Designing a minibinder against a GPP34 family phosphoprotein

How can a small helical protein satisfy a surface that is greasy in one place and charged right beside it? This site on a GPP34 family phosphoprotein from Micrococcaceae sets exposed hydrophobic side chains next to arginines and a lysine, with polar helices and loops nearby. A partner must cover the nonpolar groups while compensating any charges that it takes out of water.

The target sequence: MMSETQGTKNRPLNIAEYYLLTCLDQHGKLLTQTHTVRVGIAGAVLTDLARRGCLYVTRDLVIVKSAPDIVLEEPLASVLQIMKDAPENQDAEQWINRFSRPALMDAILESLQTRGDITVMTKRFLGLVPRTRYVPDESYGRMDMYVRLRATLLGRDTALDASTWPLVQLLYSTDVLTRLFPGLQNKMVKERLDAFHAEAAQQEPAIAESLQAVENAIAESLTATRGQATGMRG

The starting binder, 82 residues with three helices: SKKEKYTAAILAIFSLQAQQKDAEDAEDVDAARKFFNQIVIILNDLIDDAEAAGDTAQVDEFKDFRADRIDEFNAFLAFMNN

This is the structural model for those sequences.
Amino acid sequence: MMSETQGTKNRPLNIAEYYLLTCLDQHGKLLTQTHTVRVGIAGAVLTDLARRGCLYVTRDLVIVKSAPDIVLEEPLASVLQIMKDAPENQDAEQWINRFSRPALMDAILESLQTRGDITVMTKRFLGLVPRTRYVPDESYGRMDMYVRLRATLLGRDTALDASTWPLVQLLYSTDVLTRLFPGLQNKMVKERLDAFHAEAAQQEPAIAESLQAVENAIAESLTATRGQATGMRG
Amino acid sequence: SKKEKYTAAILAIFSLQAQQKDAEDAEDVDAARKFFNQIVIILNDLIDDAEAAGDTAQVDEFKDFRADRIDEFNAFLAFMNN
Repeated sequence: MMSETQGTKNRPLNIAEYYLLTCLDQHGKLLTQTHTVRVGIAGAVLTDLARRGCLYVTRDLVIVKSAPDIVLEEPLASVLQIMKDAPENQDAEQWINRFSRPALMDAILESLQTRGDITVMTKRFLGLVPRTRYVPDESYGRMDMYVRLRATLLGRDTALDASTWPLVQLLYSTDVLTRLFPGLQNKMVKERLDAFHAEAAQQEPAIAESLQAVENAIAESLTATRGQATGMRG
Repeated sequence: SKKEKYTAAILAIFSLQAQQKDAEDAEDVDAARKFFNQIVIILNDLIDDAEAAGDTAQVDEFKDFRADRIDEFNAFLAFMNN
């Protein structure tokens, strides 16, 4: 059995890894604001934990399920442990705000680097000030990811993929989707996402409720911070 | 060289970035904003100088660097609002 320590892509990407990769352009620059991506990553981790049965999320509360026997990769395991150890219950917005710090995004970047999905490049601004870029690998897998996302949006992929539709929802909720596919109408995207949620509600109602609650919490978190941004002219 | 032409300004930016980082770690928003504003003022002057020289590649590089400074400070402000 080949060792995971060889840096191969042995396990599937988790939702946060997919989300961050999708938010990076070919030069390693984020498609939207850093804070927005951090909120999206926090939401992706909560979504993934809920999908794996580790959390139940409602409008007002995040419940950690007491005894999941699921093996989790980092940083998902550490996030869940922090939630388990919290002295009081919190709602999804509070958790998203807590995890939208640099540390979680850095952990996802480290995971992608270890997998070989990104390369760290350092370029010095005028030879003096370091600039770090996390350049995605231009492998076949990255292009296939974009093809799958587009097919899902257009309704051409009839199989419900457990990670693809939540990723599309996260990209929509953080305004990244219009940067990736500028020709798609918001009405069509919303109708497609509503259909995904309806199908998930039939199959796994508790998971569907949790994913909707995470989506709502992302929107609330981003709305609360919008008035604090500075737009120093270009 | 271009490095020598801009060296004093770039060293000032490097020093101000360190001071901004220290202020942000101390959660001192007023100080962090002051240092951030000083960085942007220097970058705006550099952009104006490069535009006056017709050096479009240099203008693009300075604007890209400024965009990063703005994005990072906005992420700090968003964190402090939570």

Every structure and outcome here comes from prediction, and none has been measured. Each variant is built on the working design, the best so far, and compared with it. Residues belong to the binder unless identified as the target's.

1. Q: What happens with Phe14→Tyr in helix 1 and Gln58→Trp in helix 3? A: The variant scores far below the starting design and is set aside. Phe14 originally rests against target Val129, while Gln58 only grazes target Leu126. After the mutations, the binder cannot be placed reliably. A hydroxyl beside a nonpolar surface could be costly, as could a bulky indole, but their effects cannot be separated.

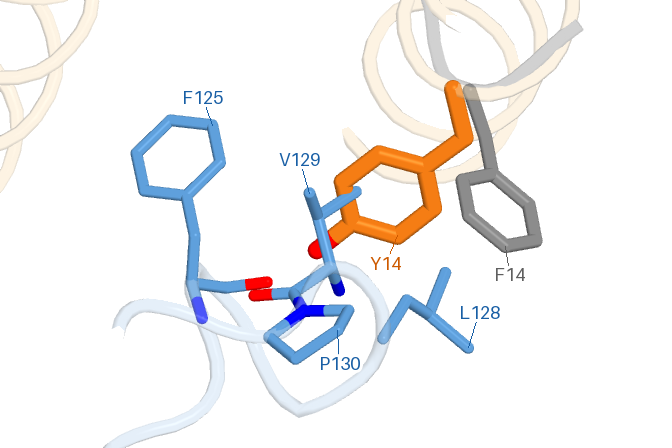
Phe14→Tyr is overlaid on the earlier pose, with the old side chain gray, the new one orange, and target Phe125, Leu128, Val129 and Pro130 blue. Only one of the repeated predictions is pictured each time, with dashes for its possible hydrogen bonds; the text follows the consensus of the predictions, so the two can differ.

2. Q: How does the binder fare with Ile41→Asp in helix 2 and Phe62→Thr in helix 3? A: It is expected to be a stronger binder and becomes the working design. Position 41 has no consistent target contact in either form. Phe62 lies against target Phe125 and Leu126, whereas the smaller Thr62 keeps only the former; Ile10 also loses target Phe125. These losses do not explain the gain, and neither mutation can be credited alone.

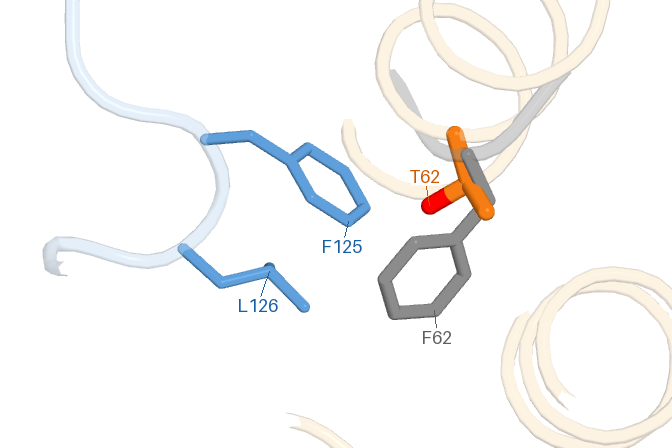
Phe62→Thr is shown with target Phe125 and Leu126.

3. Q: What does Phe65→Gln do in helix 3? A: It is predicted to be severely damaging, so Phe65 stays. The ring nestles against target Phe125, Val129 and Arg131, where the nonpolar and charged surfaces meet. With glutamine, no dependable complex emerges. A flexible polar amide probably cannot replace that flat hydrophobic face.

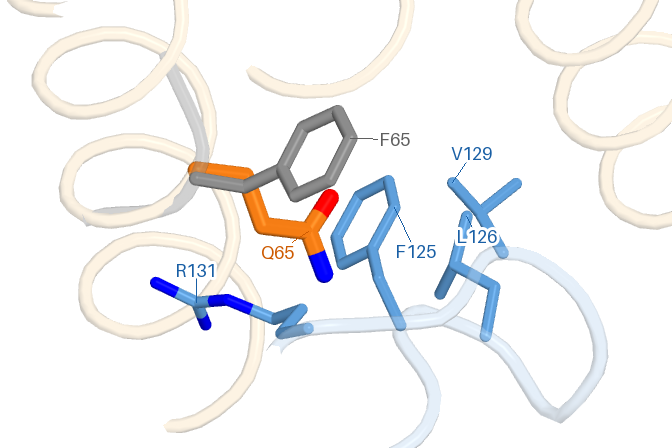
Phe65→Gln is overlaid on the earlier pose beside target Phe125, Val129 and Arg131.

4. Q: Where does Ile70→Trp, in helix 3, leave the design? A: The mutation is predicted to be tolerated, without a gain, and is not kept. Ile70 touches target Gly231 and Met232, and the larger indole also reaches target Thr230. Asn74 gains a hydrogen bond to that threonine while Phe73 and Leu77 lose contact with it, so the changes may cancel.

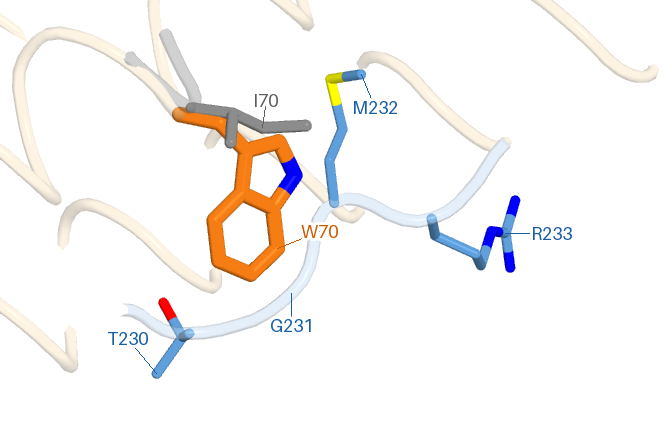
Ile70→Trp appears with target Thr230, Gly231, Met232 and Arg233.

5. Q: What follows from Ala75→Gly in helix 3? A: The modelled interaction gets weaker, and alanine is retained. Its methyl group sits against target Thr34, whereas glycine merely brushes target His35. Phe73 and Leu77 also lose target Thr230, and Asn74 loses its hydrogen bond to that residue's backbone. Removing the methyl may both leave a gap and loosen the helix, since glycine favors backbone flexibility.

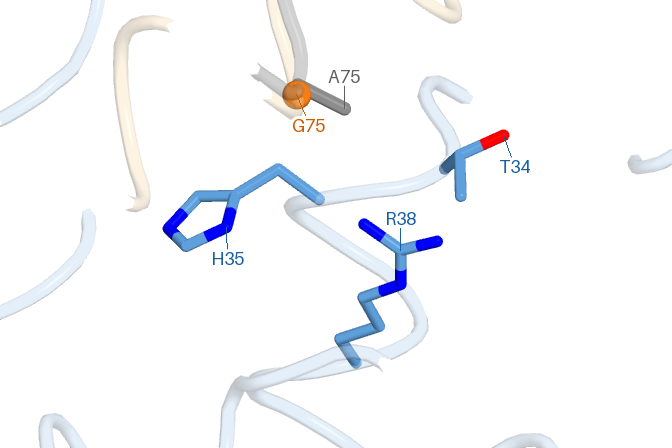
Ala75→Gly is drawn with target Thr34, His35 and Arg38.

6. Q: How does Ile70→Ser, in helix 3, compare? A: It scores about level with the working design, which stands. Isoleucine's packing against target Gly231 and Met232 dwindles to a faint touch on the methionine, and Leu77 leaves target Thr230. Since both serine and tryptophan are accommodated, side-chain size seems to matter little here.

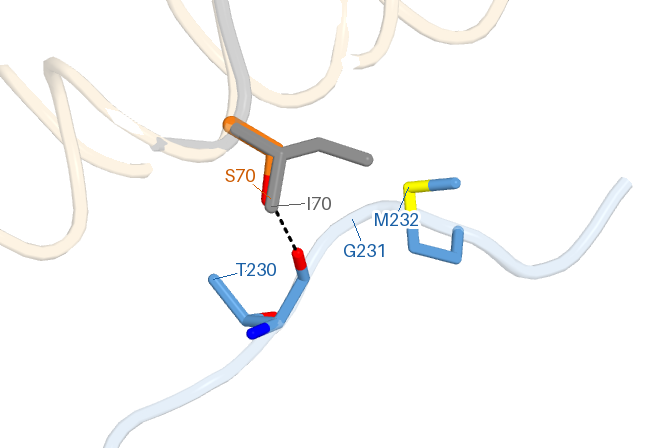
Ile70→Ser is shown beside target Thr230, Gly231 and Met232.

7. Q: What about Asn81→Ser, at the end of helix 3? A: Predicted binding is essentially unchanged, and the mutation is not adopted. Asn81 both touches target Gln228 and hydrogen-bonds to it; the shorter serine keeps only the packing. Elsewhere, Asn44 meets target Arg233 and Leu77 loses target Thr230. The hydrogen bond appears dispensable, perhaps because water can replace it.

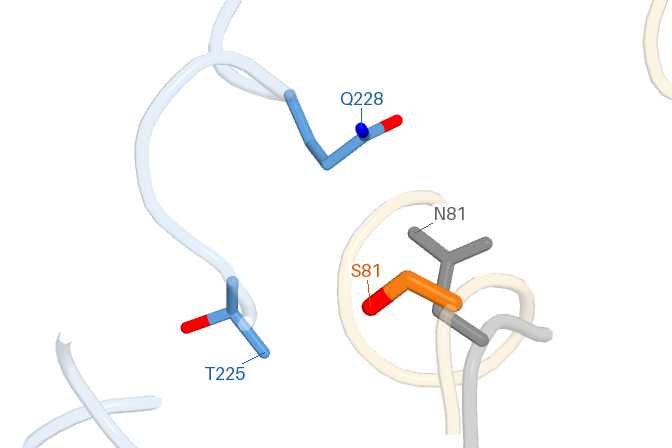
Asn81→Ser appears with target Thr225 and Gln228.

8. Q: What comes of Phe65→Glu in helix 3 with Asn82→Trp at the chain's end? A: The pair is inferior by the score and is dropped. Glu65 still touches target Phe125 and Arg131 and forms a salt bridge to the arginine, but loses target Val129. Glu72 also pairs with target Arg131, while Asp64 and Asp68 lose their bridges to it, and Asp64 loses target Arg133. Position 82 touches target Asn97 either way. The new acid may disrupt existing charge pairs while giving up nonpolar contact, though Trp82 could contribute.

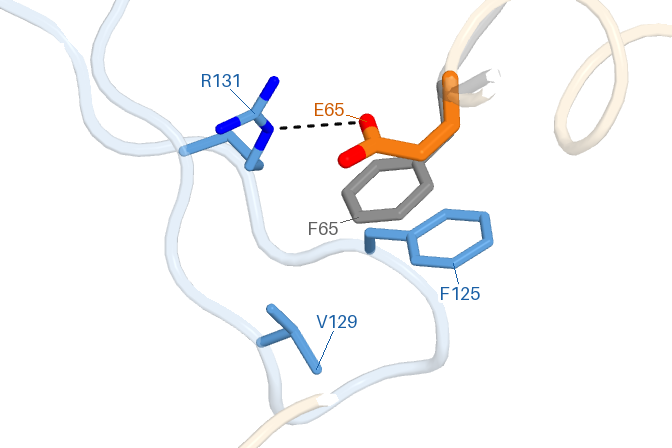
Phe65→Glu is drawn with target Phe125, Val129 and Arg131.

9. Q: What is the effect of Gln58→Asn and Leu77→Val, both in helix 3? A: The variant scores much the same, so neither is carried forward. Gln58 skims target Phe125 and Leu126, and Asn58 only the leucine. Leu77 rests on target Thr230, whereas Val77 just grazes target Met232. Phe73, Asn74 and Ala78 lose packing with target Thr230, Ala229 and Thr225, respectively, suggesting that these contacts contribute little.

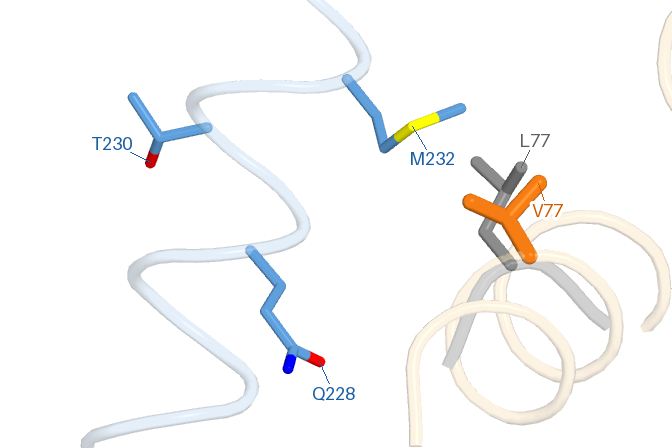
Leu77→Val is shown with target Gln228, Thr230 and Met232.

10. Q: How does Phe65→Asn fare in helix 3? A: This variant is expected to be a far weaker binder and is discarded. The phenyl ring's seat against target Phe125, Val129 and Arg131 gives way to an arrangement too uncertain to interpret. Asparagine is short and polar, and presumably cannot cover the same surface.

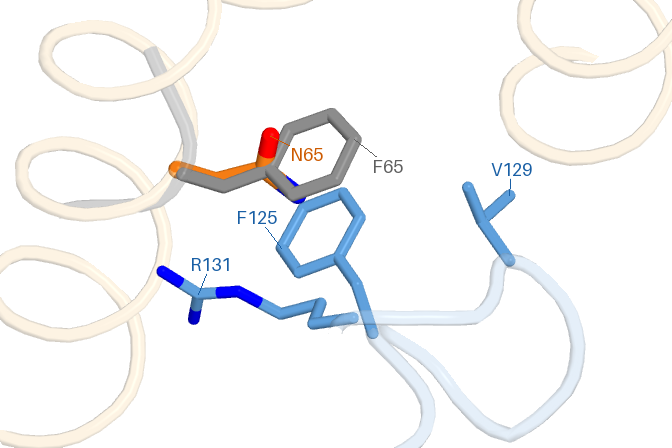
Phe65→Asn is superimposed on the earlier pose with target Phe125, Val129 and Arg131.

11. Q: What happens when Phe73→Met in helix 3 joins the terminal mutation Asn82→Asp? A: The modelled interaction holds about steady, and the working design is unchanged. Phe73 touches target Thr230, while Met73 finds no lasting target partner. Asp82 lies against target Asn97 just as asparagine does, and its charge brings no new salt bridge. Neither original side chain looks essential.

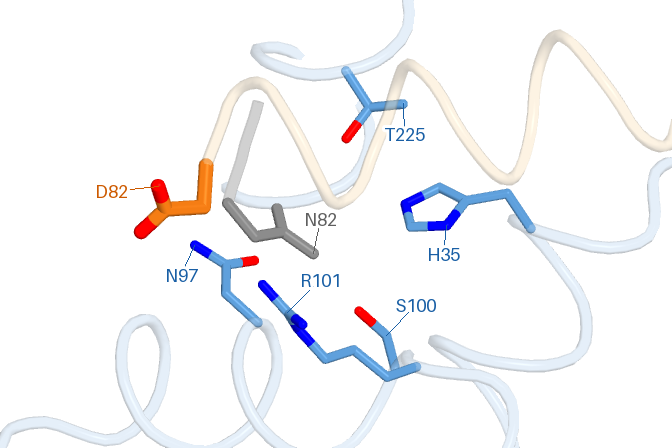
Asn82→Asp appears with target His35, Asn97, Ser100 and Arg101.

12. Q: What does Ala78→Tyr do in helix 3? A: It is predicted to be neutral and is not retained. Both side chains contact target His35 and Thr225, while Leu77 loses target Thr230 in the variant. There seems to be room for a ring, but the extra bulk finds no new partner.

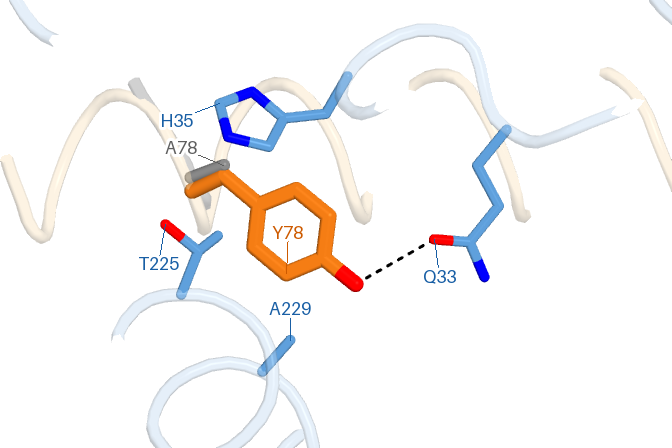
Ala78→Tyr is drawn with target Gln33, His35, Thr225 and Ala229.

13. Q: Where does Phe65→Trp, in helix 3, rank? A: It scores far below the working design, which keeps Phe65. Phenylalanine fits against target Phe125, Val129 and Arg131, but tryptophan yields no trustworthy placement. Aromatic character alone is apparently insufficient. Taken with the polar replacements, this suggests a need for both the hydrophobicity and the dimensions of a phenyl ring.

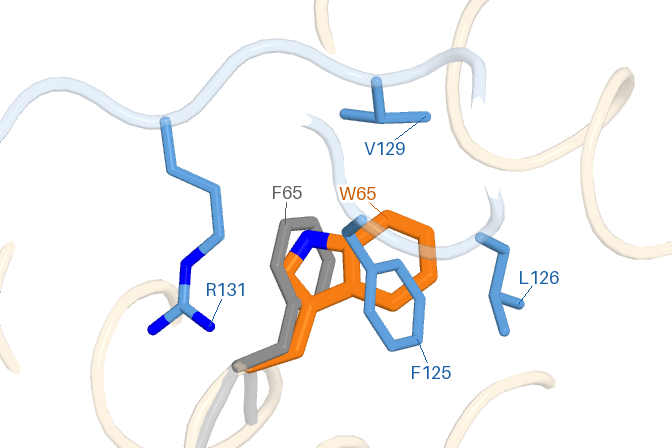
Phe65→Trp is overlaid on the earlier pose near target Phe125, Val129 and Arg131.

14. Q: What follows from Val40→Trp in helix 2 and Phe79→Met in helix 3? A: Together they are predicted to be advantageous, and both enter the working design. Position 40 touches target Met232 before and after. Phe79 lies against target Arg101, and Met79 reaches target Pro102 as well, while Phe73 loses target Thr230. Flexible methionine may follow this surface better than a rigid ring, although this variant alone cannot assign the credit.

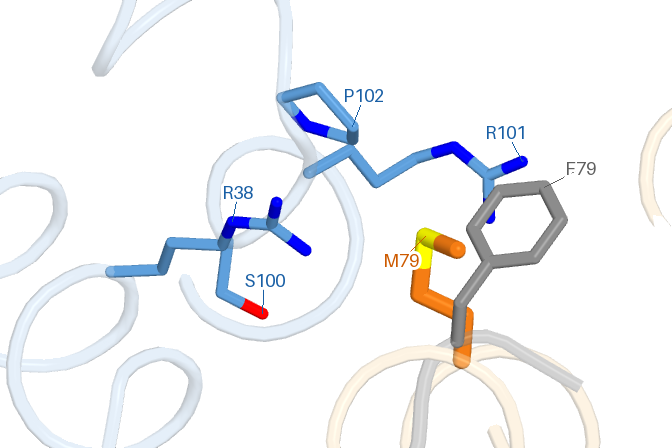
Phe79→Met is shown with target Arg38, Ser100, Arg101 and Pro102.

15. Q: How do Ile13→Tyr and Gln17→Met in helix 1 compare? A: They score about even with the working design and are left out. Ile13 grazes target Phe125, whereas Tyr13 settles against target Val129. Gln17's faint touch on that valine disappears with methionine, and Ile70 gains target Thr230. The added packing brings no evident benefit.

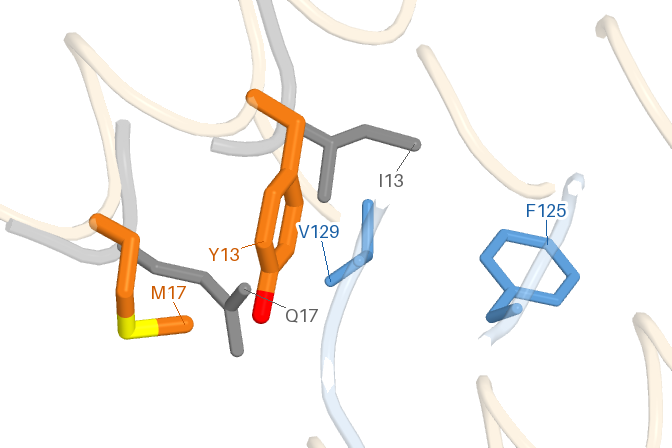
Ile13→Tyr and Gln17→Met appear with target Phe125 and Val129.

16. Q: What is the effect of Ile10→Gly in helix 1? A: The variant is superior by the score and becomes the working design. Ile10 presses against target Phe125, Leu126, Leu128 and Val129, while glycine hardly reaches the leucines and valine. Phe14 also loses target Val129, and Asp68 its salt bridge to target Lys29. The contacts do not account for the improvement; one possibility is that removing the branched side chain relieves crowding.

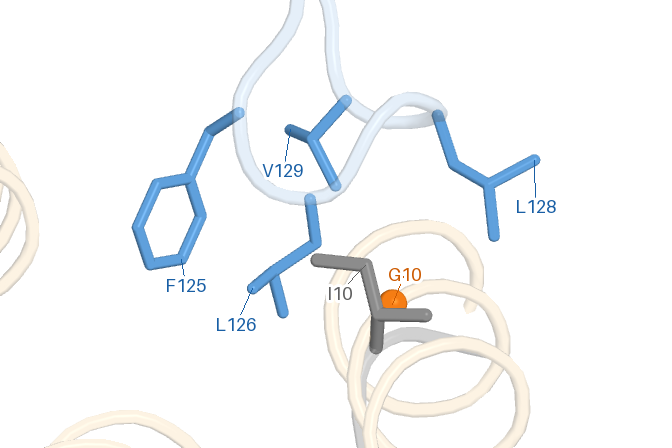
Ile10→Gly is drawn with target Phe125, Leu126, Leu128 and Val129.

17. Q: And Gly10→Tyr, at the same position? A: The modelled interaction gets much weaker, so glycine stays. Tyrosine turns glancing contact into packing against target Leu128 and Val129, and Asp68 regains target Lys29. However, Leu11, Phe14 and Ala75 lose target Leu128, Pro130 and His35, respectively. Bulk here may shift the binder's seating, consistent with glycine outscoring both isoleucine and tyrosine.

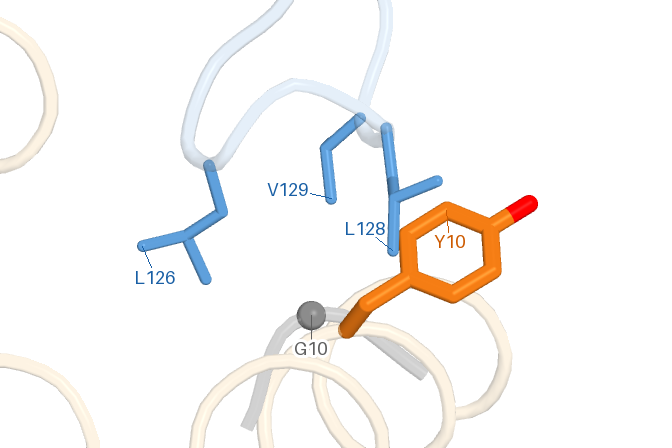
Gly10→Tyr is shown beside target Leu126, Leu128 and Val129.

18. Q: What comes of Trp40→Val in helix 2? A: Expected binding is about the same, and the working design keeps Trp40. In this background, neither side chain contacts the target consistently. With valine, target Arg233 gains packing from Asn44 and a salt bridge from Asp48, but lies near the like charge of binder Arg66. The neutral reversal suggests that Met79 supplies the gain in variant 14, though position 10 has changed in between.

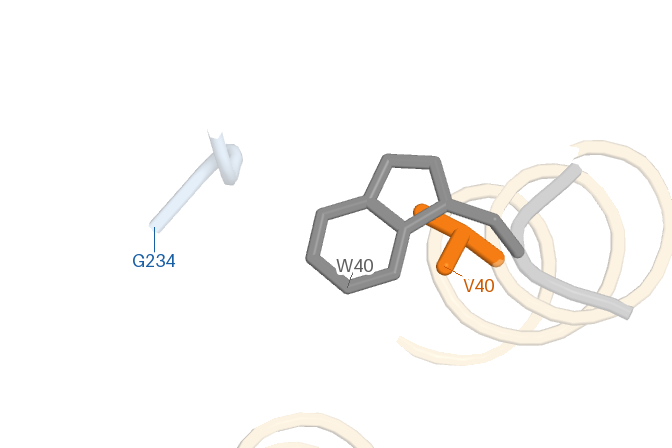
Trp40→Val appears with target Gly234.

The best design is variant 16, which carries Ile10→Gly, Val40→Trp, Ile41→Asp, Phe62→Thr and Phe79→Met. It scores far above the start, and its interface is predicted with confidence.

Its sequence: SKKEKYTAAGLAIFSLQAQQKDAEDAEDVDAARKFFNQIWDILNDLIDDAEAAGDTAQVDETKDFRADRIDEFNAFLAMMNN

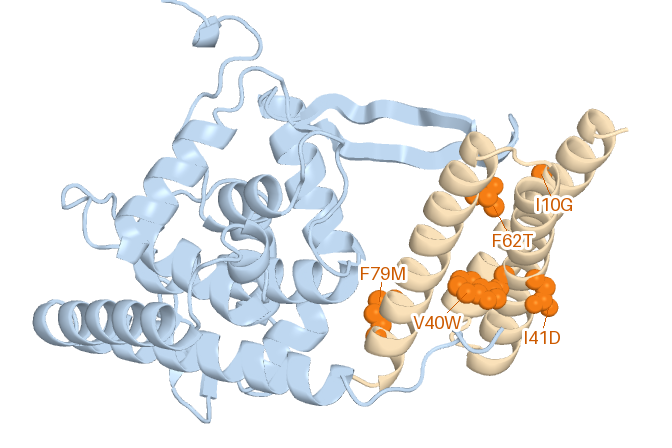
The whole final complex shows the target in pale blue and the binder in pale orange, with side chains that differ from the start as orange spheres.

What, then, does this target want? The predictions favor an interface carried by helix 3, with Phe65 against target Phe125, Val129 and Arg131. Beside it, the acids Asp64 and Asp68 pair with target Arg131 and Arg133, and Asp71 hydrogen-bonds to target Thr34, although these acids are not tested by mutation. Farther along, the models prefer alanine to glycine at position 75, and probably a flexible nonpolar methionine at 79, against target Arg101 and Pro102. Thr62 and Asp41 are supported only as a pair.

In helix 1, the predictions favor minimal bulk at position 10, with Leu11, Ile13 and Phe14 covering the target's hydrophobic strand. Positions 40, 70, 73, 77, 78 and 81 appear permissive. The changes to avoid are a polar, charged or larger residue at 65, glycine at 75, a large ring at 10, and Tyr14 combined with Trp58. On this surface, the predictions seem to reward fit at a few positions more than added contact.